An arginine on one of the target's helices is the most distinctive residue of this site, a positive charge beside a long, leucine-rich helical face. The target is a molecular chaperone from Legionella, or possibly one domain of it, and the binder is a helical minibinder of 74 residues.

Target sequence: MGNKQVITGLLVDENHTVSFIEVCEKYDISEELLQGMLEQGLFSHPPKDVKNLQIDYAMVRRIQSAKRLQQDLGVNIPGVVLVLELLEELEQLRSELSILQRHMEMPE

Starting binder: MSEEEKKYEKQGEALLKLGRLYLNDLTEEEYQKGKEDIPLPPNLSDEEFKKAVEAAKKILKEAIKKAKEKKEKQ

A model of the two together, with the target as the first chain:
């Protein structure tokens, strides 16, 4: 009853993690979607019991990103994880280039 | 550059903007506003999406290589 308003603001009480089910409720994510994203590579070692998985703040943010991607692109679960991974790779390269360009102040 | 290469290059640039939209910690208002400025890609298959990403990676890697060469030359 009291867990539907809380997930992103409650690092103070537990200061650590939220449950699998709390994430599903907060982000209106089906258990299948969240479980599928975790199994597809959100973590490199899938847990034995996903429903008991403790989810930290960094993971919550990544799940939010995945939910937005699913909503906007309409891809299946493996597709959402793939898109997320590829976008992260692109951002790493873009960030590297940005650092080099600042040091050199390259014009176009 | 062929029309096909220009298409994937344009899609790659759009993907970089999408990454900044989806990977950043945006409020719902910021996210909705950001979506207005970025056209969503058409219904891309997984393979078409990977090709667009590879095109973007190639462009970025070439730019990085050129930036490093210019630094070494100077």
């Amino acid at each position: 009853m009291g867990n539907k308003q809380v997930i992103t603001g409650l690092l103070v009480d537990e200061n650590h993690t939220v449950s699998f089910i709390e994430v599903c409720e907060k982000y209106d994510i089906s258990e299948e979607l969240l479980q599928g994203m975790l199994e597809q590579g959100l973590f490199s070692h899938p847990p034995k019991d996903v429903k008991n998985l403790q989810i930290d703040y960094a993971m919550v943010r990544r799940i939010q990103s995945a939910k937005r991607l699913q909503q906007d692109l309409g891809v299946n679960i493996p597709g959402v994880v793939l898109v997320l991974e590829l976008l992260e790779e692109l951002e790493q390269l873009r960030s590297e280039l940005s650092i080099l360009q600042r040091h050199m102040e390259m014009p176009e | 550059m062929s029309e096909e290469e220009k298409k994937y290059e344009k899609q790659g640039e759009a993907l970089l903007k999408l990454g900044r939209l989806y990977l950043n910690d945006l409020t719902e208002e910021e996210y909705q506003k950001g979506k207005e400025d970025i056209p969503l890609p058409p219904n891309l298959s997984d393979e078409e999406f990977k090709k667009a990403v590879e095109a973007a990676k190639k462009i970025l890697k070439e730019a990085i290589k050129k930036a490093k060469e210019k630094k070494e030359k100077q």

Every gain, loss and neutral effect below is a computational estimate, and the structures too are computed rather than measured.

In the starting model, that arginine, target Arg68, and nearby Asp72 meet binder Tyr22 and Tyr31. Binder helix 3 runs along the target's leucines, from Leu86 to Leu100. Each mutant is built on the reference, the best design so far, which is initially the starting binder.

## Mutant 1: I64E

Benchmarked against the reference, I64E ranks lower for predicted binding. Ile64, in binder helix 3, rests against target Leu93, Glu96, Leu97 and Leu100. The mutant cannot be placed reliably, but a carboxylate probably sits poorly among leucines and beside another acid. Ile64 stays.

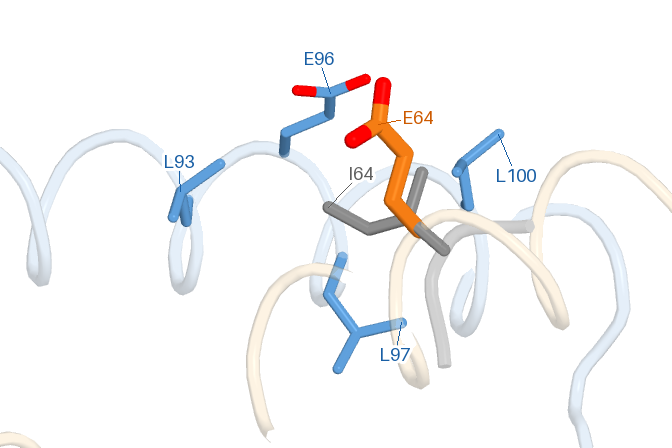
I64E laid onto the reference pose, with the old side chain gray, the new one orange, and target Leu93, Glu96, Leu97 and Leu100 blue. Each close-up shows one of several predicted models, with close polar atoms joined by dashes; only those that persist from model to model count as bonds in the text.

## Mutant 2: L26Y

For predicted binding, L26Y is inconsequential. This binder loop residue hydrogen-bonds to target Arg68 through its backbone, and tyrosine keeps that bond, which may explain why the swap matters so little. The reference is unchanged.

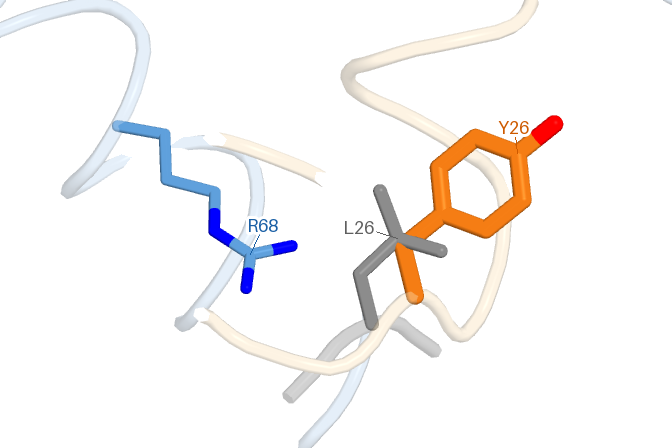
L26Y beside target Arg68.

## Mutant 3: Y31D

Scored against the target, Y31D shows essentially no change in predicted affinity. Tyr31, in binder helix 2, lies against target Arg68 and hydrogen-bonds to Asp72; aspartate instead forms a salt bridge with Arg68. The arginine also gains a backbone hydrogen bond from binder Leu21 but loses its bonds to Leu26 and Glu28, while binder Asp25 releases target Tyr57. These changes may roughly cancel. Tyr31 stays.

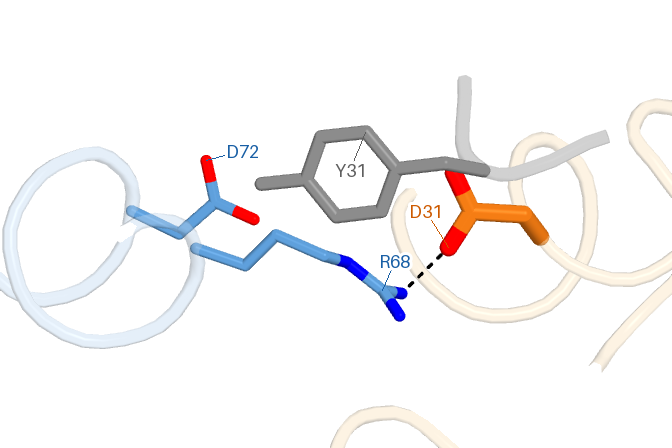
Y31D with target Arg68 and Asp72.

## Mutant 4: T27S, P42K, I64M

As far as modelled binding goes, T27S with P42K and I64M is neutral. In the binder's loops, Ser27 grazes target Arg68 as threonine does, and Lys42 newly brushes target Asp72 and Leu73. Met64 keeps only target Leu97 among isoleucine's partners, and the bonds from binder Leu23 to target Arg61 and binder Lys68 to target Glu96 disappear. Another sizeable nonpolar residue seems tolerable at 64, but nothing is carried forward.

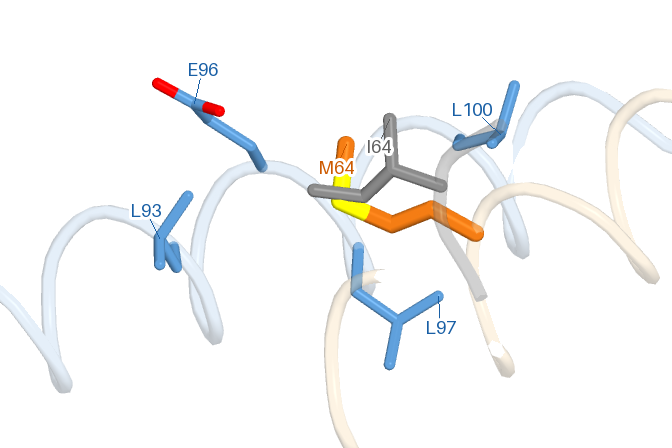
I64M with target Leu93, Glu96, Leu97 and Leu100.

## Mutant 5: F49E, A63S, K71H

Against the reference, the mutant carrying F49E, A63S and K71H ranks far lower for predicted binding. In the reference's helix 3, Phe49 covers target Val83 and Leu86, Ala63 meets target Leu97, and Lys71 skims target Met104. The mutant has no trustworthy pose and is dropped. Placing a charge on the nonpolar patch is a plausible cause, though F49E is not tested alone.

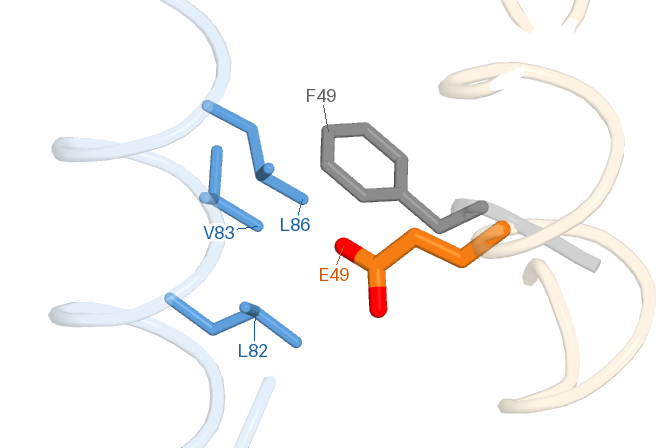
F49E laid onto the reference pose, with target Leu82, Val83 and Leu86.

## Mutant 6: A63G, I64G

For predicted binding, pairing A63G with I64G is harmful. Both original side chains touch target Leu97, and Ile64 also reaches the leucines on either side. No dependable complex emerges; adjacent glycines remove that packing surface and probably loosen helix 3. The reference stands.

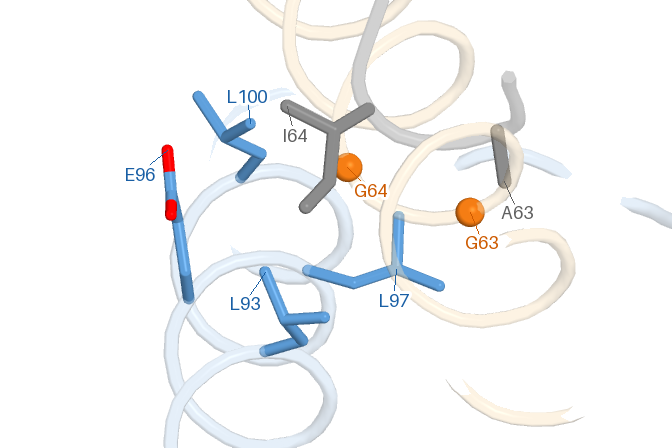
A63G and I64G laid onto the reference pose, with target Leu93, Glu96, Leu97 and Leu100.

## Mutant 7: D46F, A56I

Scored against the target, D46F with A56I gives a gain in predicted affinity. Early in binder helix 3, Asp46 hardly reaches target Leu82, whereas phenylalanine settles onto Gly79 and Leu82. Glycine, lacking a side chain, can leave room for a ring. Binder Ile56 keeps alanine's contact with target Leu90, now with a larger side chain. Added nonpolar burial probably helps, though the credit cannot be divided. This mutant becomes the reference.

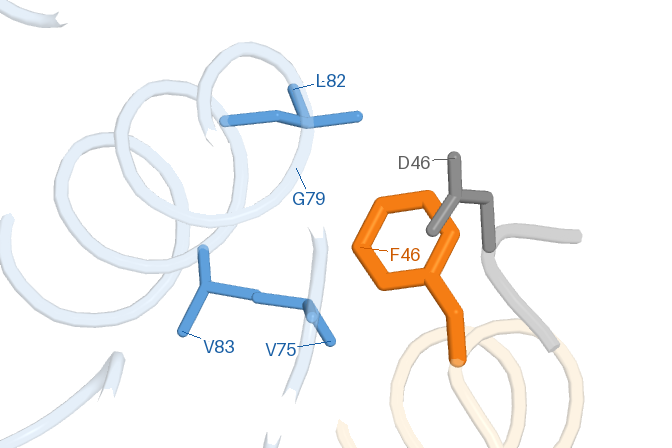
D46F with target Val75, Gly79, Leu82 and Val83.

## Mutant 8: L15V, Y22F, L26A

As far as predicted binding goes, combining L15V, Y22F and L26A is strongly detrimental. In binder helix 1, Leu15 only grazes target Leu87, but Tyr22 nestles against target Arg68, Leu69 and Asp72, hydrogen-bonding to the last. Phenylalanine lacks the hydroxyl for that bond, whereas alanine could in principle keep the backbone bond at 26. The hydroxyl is therefore a suspect, though without a reliable pose or separate mutants the cause stays open. All are discarded.

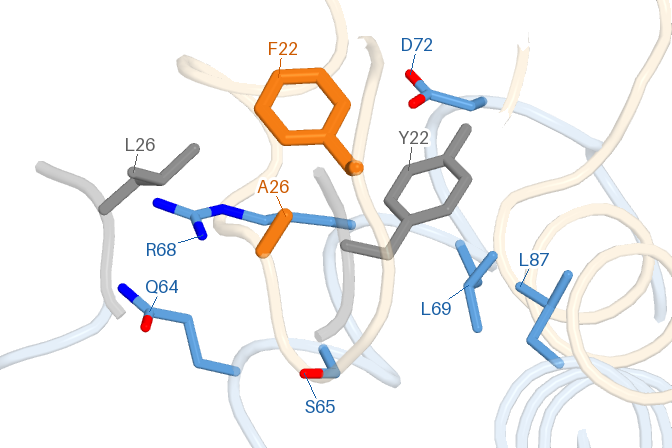
Y22F and L26A laid onto the reference pose, with target Ser65, Arg68, Leu69 and Asp72.

## Mutant 9: L23Y, K57M, L60E

Compared with the reference, L23Y with K57M and L60E ranks lower for predicted binding. In helix 1, Tyr23 trades leucine's packing against target Leu87, Glu88 and Glu91 for a backbone hydrogen bond to Arg61. In helix 3, Met57 retains lysine's packing but not its salt bridge to target Glu89, and Glu60 leaves target Leu93 to pair with Arg94. Binder Arg20 also gains a salt bridge to target Glu91. The new polar contacts apparently fail to repay the losses, and the reference stands.

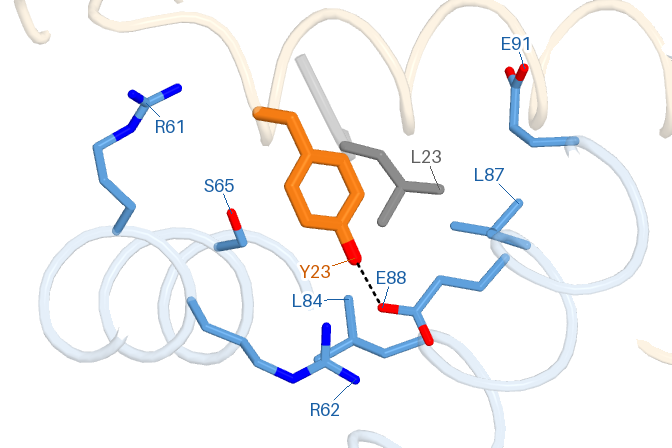
L23Y with target Arg61, Leu87, Glu88 and Glu91.

## Mutant 10: E28D, F46K, L60D

For modelled binding, the set E28D, F46K and L60D is harmful. Asp28, in helix 2, preserves the salt bridge to target Arg68, and Lys46 still lies on target Gly79 and Leu82. Asp60 exchanges target Leu93 for a salt bridge with Arg94, while binder Val53 and Lys57 lose contact with target Leu90. Thinner nonpolar packing may be responsible. None is kept.

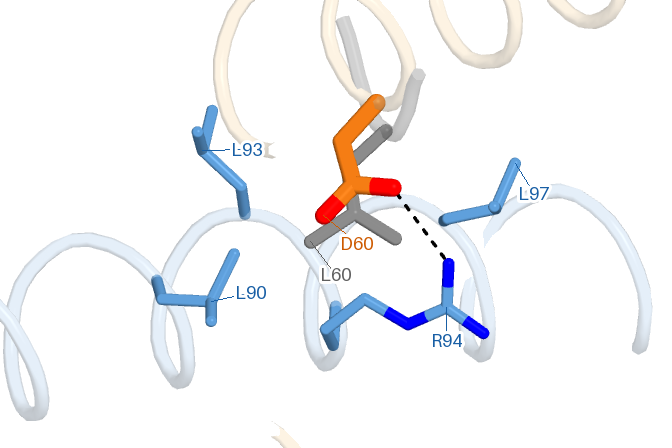
L60D with target Leu90, Leu93, Arg94 and Leu97.

## Mutant 11: L60K

Scored against the target, L60K shows a loss in predicted affinity. Leucine packs against target Leu93, while lysine merely brushes Leu93 and Leu97. This mutation isolates position 60 and, together with the acidic replacements, suggests that nonpolar packing serves better here than charge of either sign. Leu60 stays.

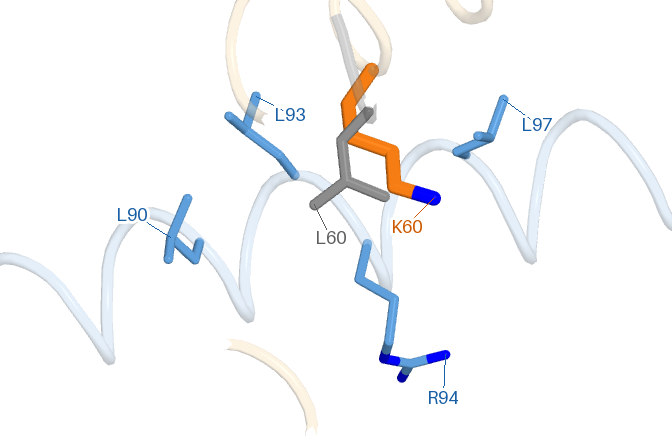
L60K with target Leu90, Leu93, Arg94 and Leu97.

## Mutant 12: R20Q, E28M

As far as predicted binding goes, R20Q with E28M is neutral. Arg20, in binder helix 1, sits against the like-charged target Arg94; glutamine keeps the contact without the charge. Met28 gives up the salt bridge to target Arg68. Relief at one position may offset loss at the other, or neither may matter much. The reference is unchanged.

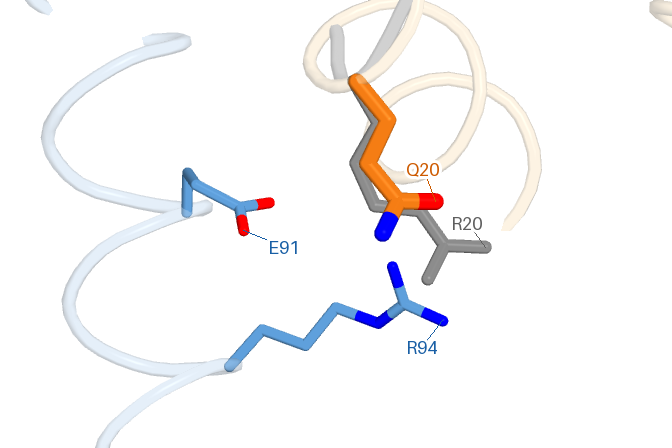
R20Q with target Glu91 and Arg94.

## Mutant 13: K57Y, I64V

Benchmarked against the reference, K57Y with I64V ranks far lower for predicted binding. Binder Lys57 lays its chain along target Leu90 and Leu93 and pairs its charge with Glu89. Tyrosine is bulkier and cannot form that salt bridge, while valine shortens the reach of position 64. Either could contribute, and the complex is too uncertain to tell. Both are dropped.

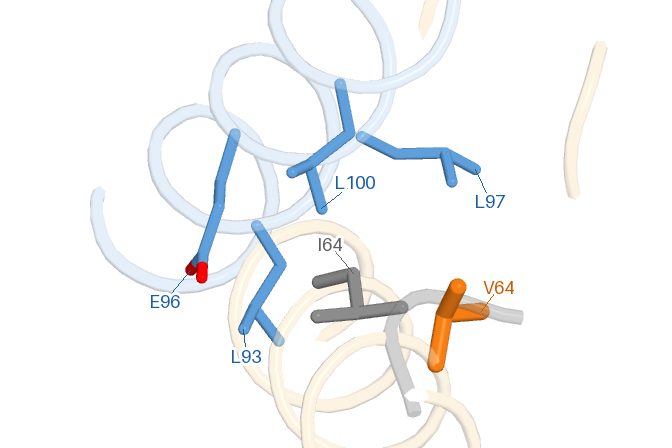
I64V laid onto the reference pose, with target Leu93, Glu96, Leu97 and Leu100.

## Mutant 14: K57Y, A63L

For predicted binding, K57Y with A63L is very harmful. Again no reliable pose appears. Leucine might crowd target Leu97 where alanine fits, but the recurrence of K57Y casts suspicion on replacing the lysine, without isolating it. The reference stands.

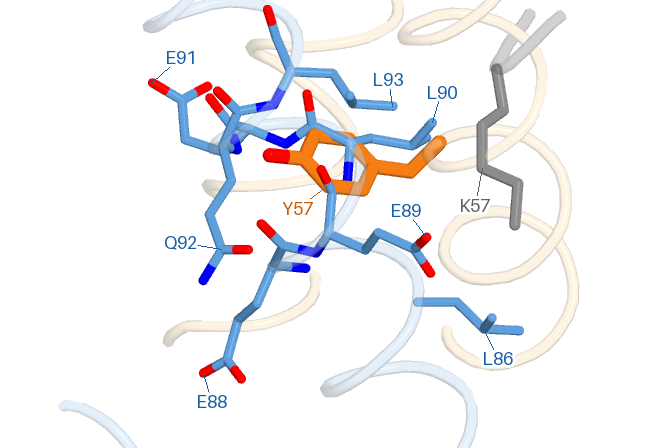
K57Y laid onto the reference pose, with target Glu89, Leu90 and Leu93.

## Mutant 15: A63P

Scored against the target, A63P leaves predicted affinity about the same. Proline, compact and nonpolar, retains alanine's contact with target Leu97. It usually strains a helix, and the contacts do not explain why no penalty appears. Ala63 stays.

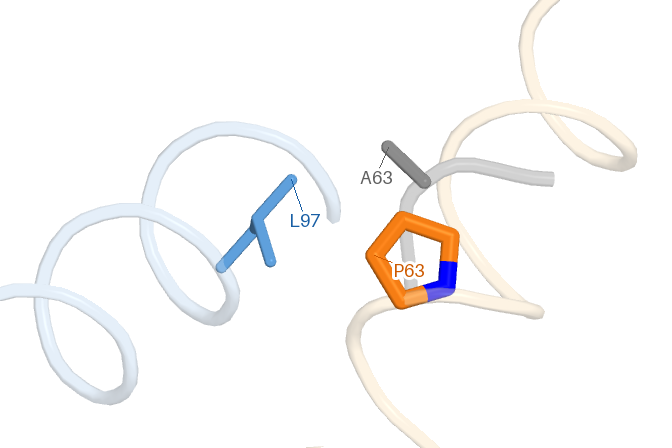
A63P beside target Leu97.

## Mutant 16: F49L

As far as predicted binding goes, F49L is beneficial. Leucine keeps phenylalanine's contact with target Leu86 and gives up Val83, while Leu15 in binder helix 1 now packs against target Leu87. The smaller nonpolar side chain may let the helices seat more snugly. F49L enters the reference.

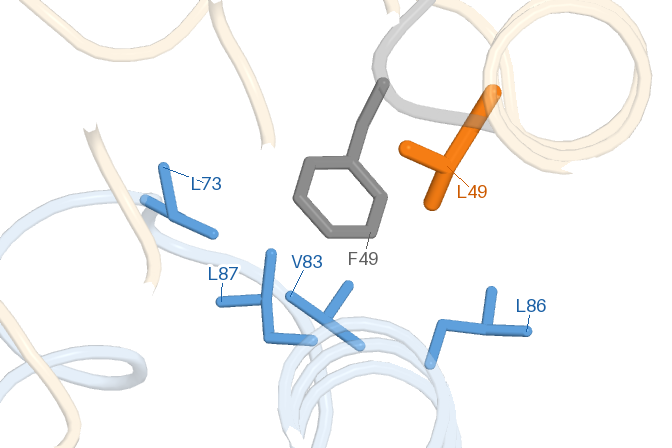
F49L with target Leu73, Val83, Leu86 and Leu87.

## Mutant 17: A14I, R20D, K50R

Against the reference, A14I with R20D and K50R ranks higher for predicted binding. Asp20 turns the like-charge encounter with target Arg94 into a salt bridge, although it lies near the negative target Glu91. Position 14 in helix 1 has no steady contact before or after, and Arg50 in helix 3 loses lysine's faint touch on target Leu82. Target Leu90 gains binder Leu15 as a partner and loses Val53. The charge reversal is the likeliest contributor, but it is not isolated. All three mutations are carried forward.

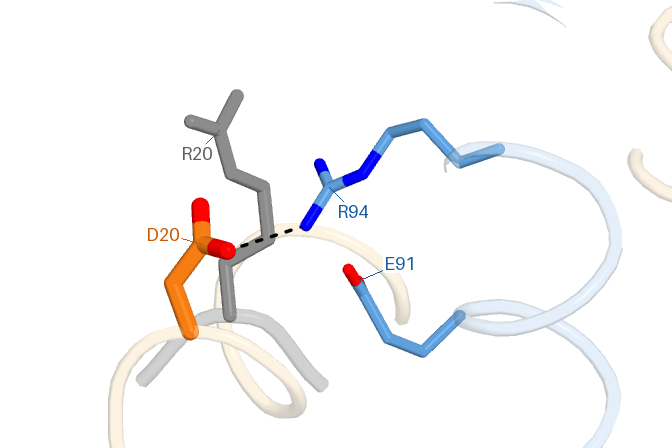
R20D with target Glu91 and Arg94.

## Mutant 18: D25G, L60I, I64N

For predicted binding, combining D25G, L60I and I64N is very harmful. In the binder loop, Gly25 loses aspartate's hydrogen bond to target Tyr57 and its packing on Arg61. Ile60 keeps target Leu93 and adds Leu97, but polar Asn64 leaves target Leu93, Glu96 and Leu97 for Leu100. Binder Lys68 also parts from target Glu96 and Leu100, and binder Leu15 from target Leu87. The damage plausibly comes from the loop, position 64 or both. None is kept.

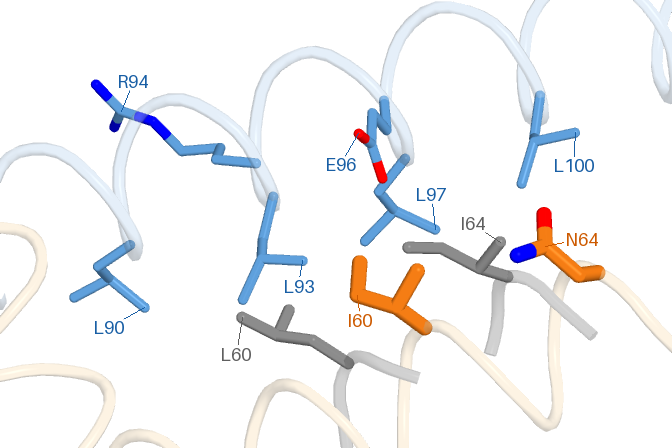
I64N and L60I with target Leu93, Glu96, Leu97 and Leu100.

## The final reference

The best design is mutant 17, which carries A14I, R20D, D46F, F49L, K50R and A56I. It ranks far above the start for predicted binding, and its interface is modelled with confidence.

Final binder: MSEEEKKYEKQGEILLKLGDLYLNDLTEEEYQKGKEDIPLPPNLSFEELRKAVEAIKKILKEAIKKAKEKKEKQ

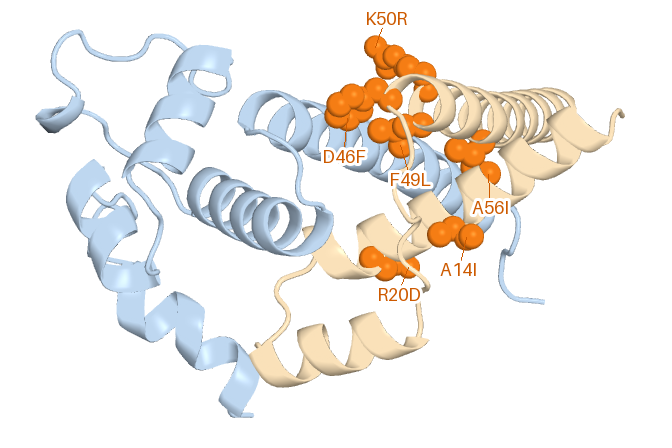
The final complex, with the target pale blue, the binder pale orange, and side chains that differ from the start as orange spheres.

## What the target wants

The predictions favor a nonpolar stripe on binder helix 3 that matches the target's leucines: Phe46 over target Gly79 and Leu82, Leu49 on Leu86, Ile56 on Leu90, Leu60 on Leu93, and Ile64 on Leu93 and Leu97. Fit appears to count more than bulk, since leucine outranks phenylalanine at 49. Compact residues suit 63, and methionine seems tolerable at 64.

Beside the stripe, they favor complementary charges, with binder Lys57 facing target Glu89 and binder Asp20 facing target Arg94. Around target Arg68 and Asp72, the best model retains binder Tyr22 and its hydrogen bond, while binder positions 26 and 31 each accept a quite different side chain.

The predictions most directly disfavor lysine at binder position 60 and glutamate at 64. On the weaker evidence of combined mutations, they also discourage acids at 49 or 60, glycine or asparagine at 64, tyrosine at 57, and removing the hydroxyl at 22.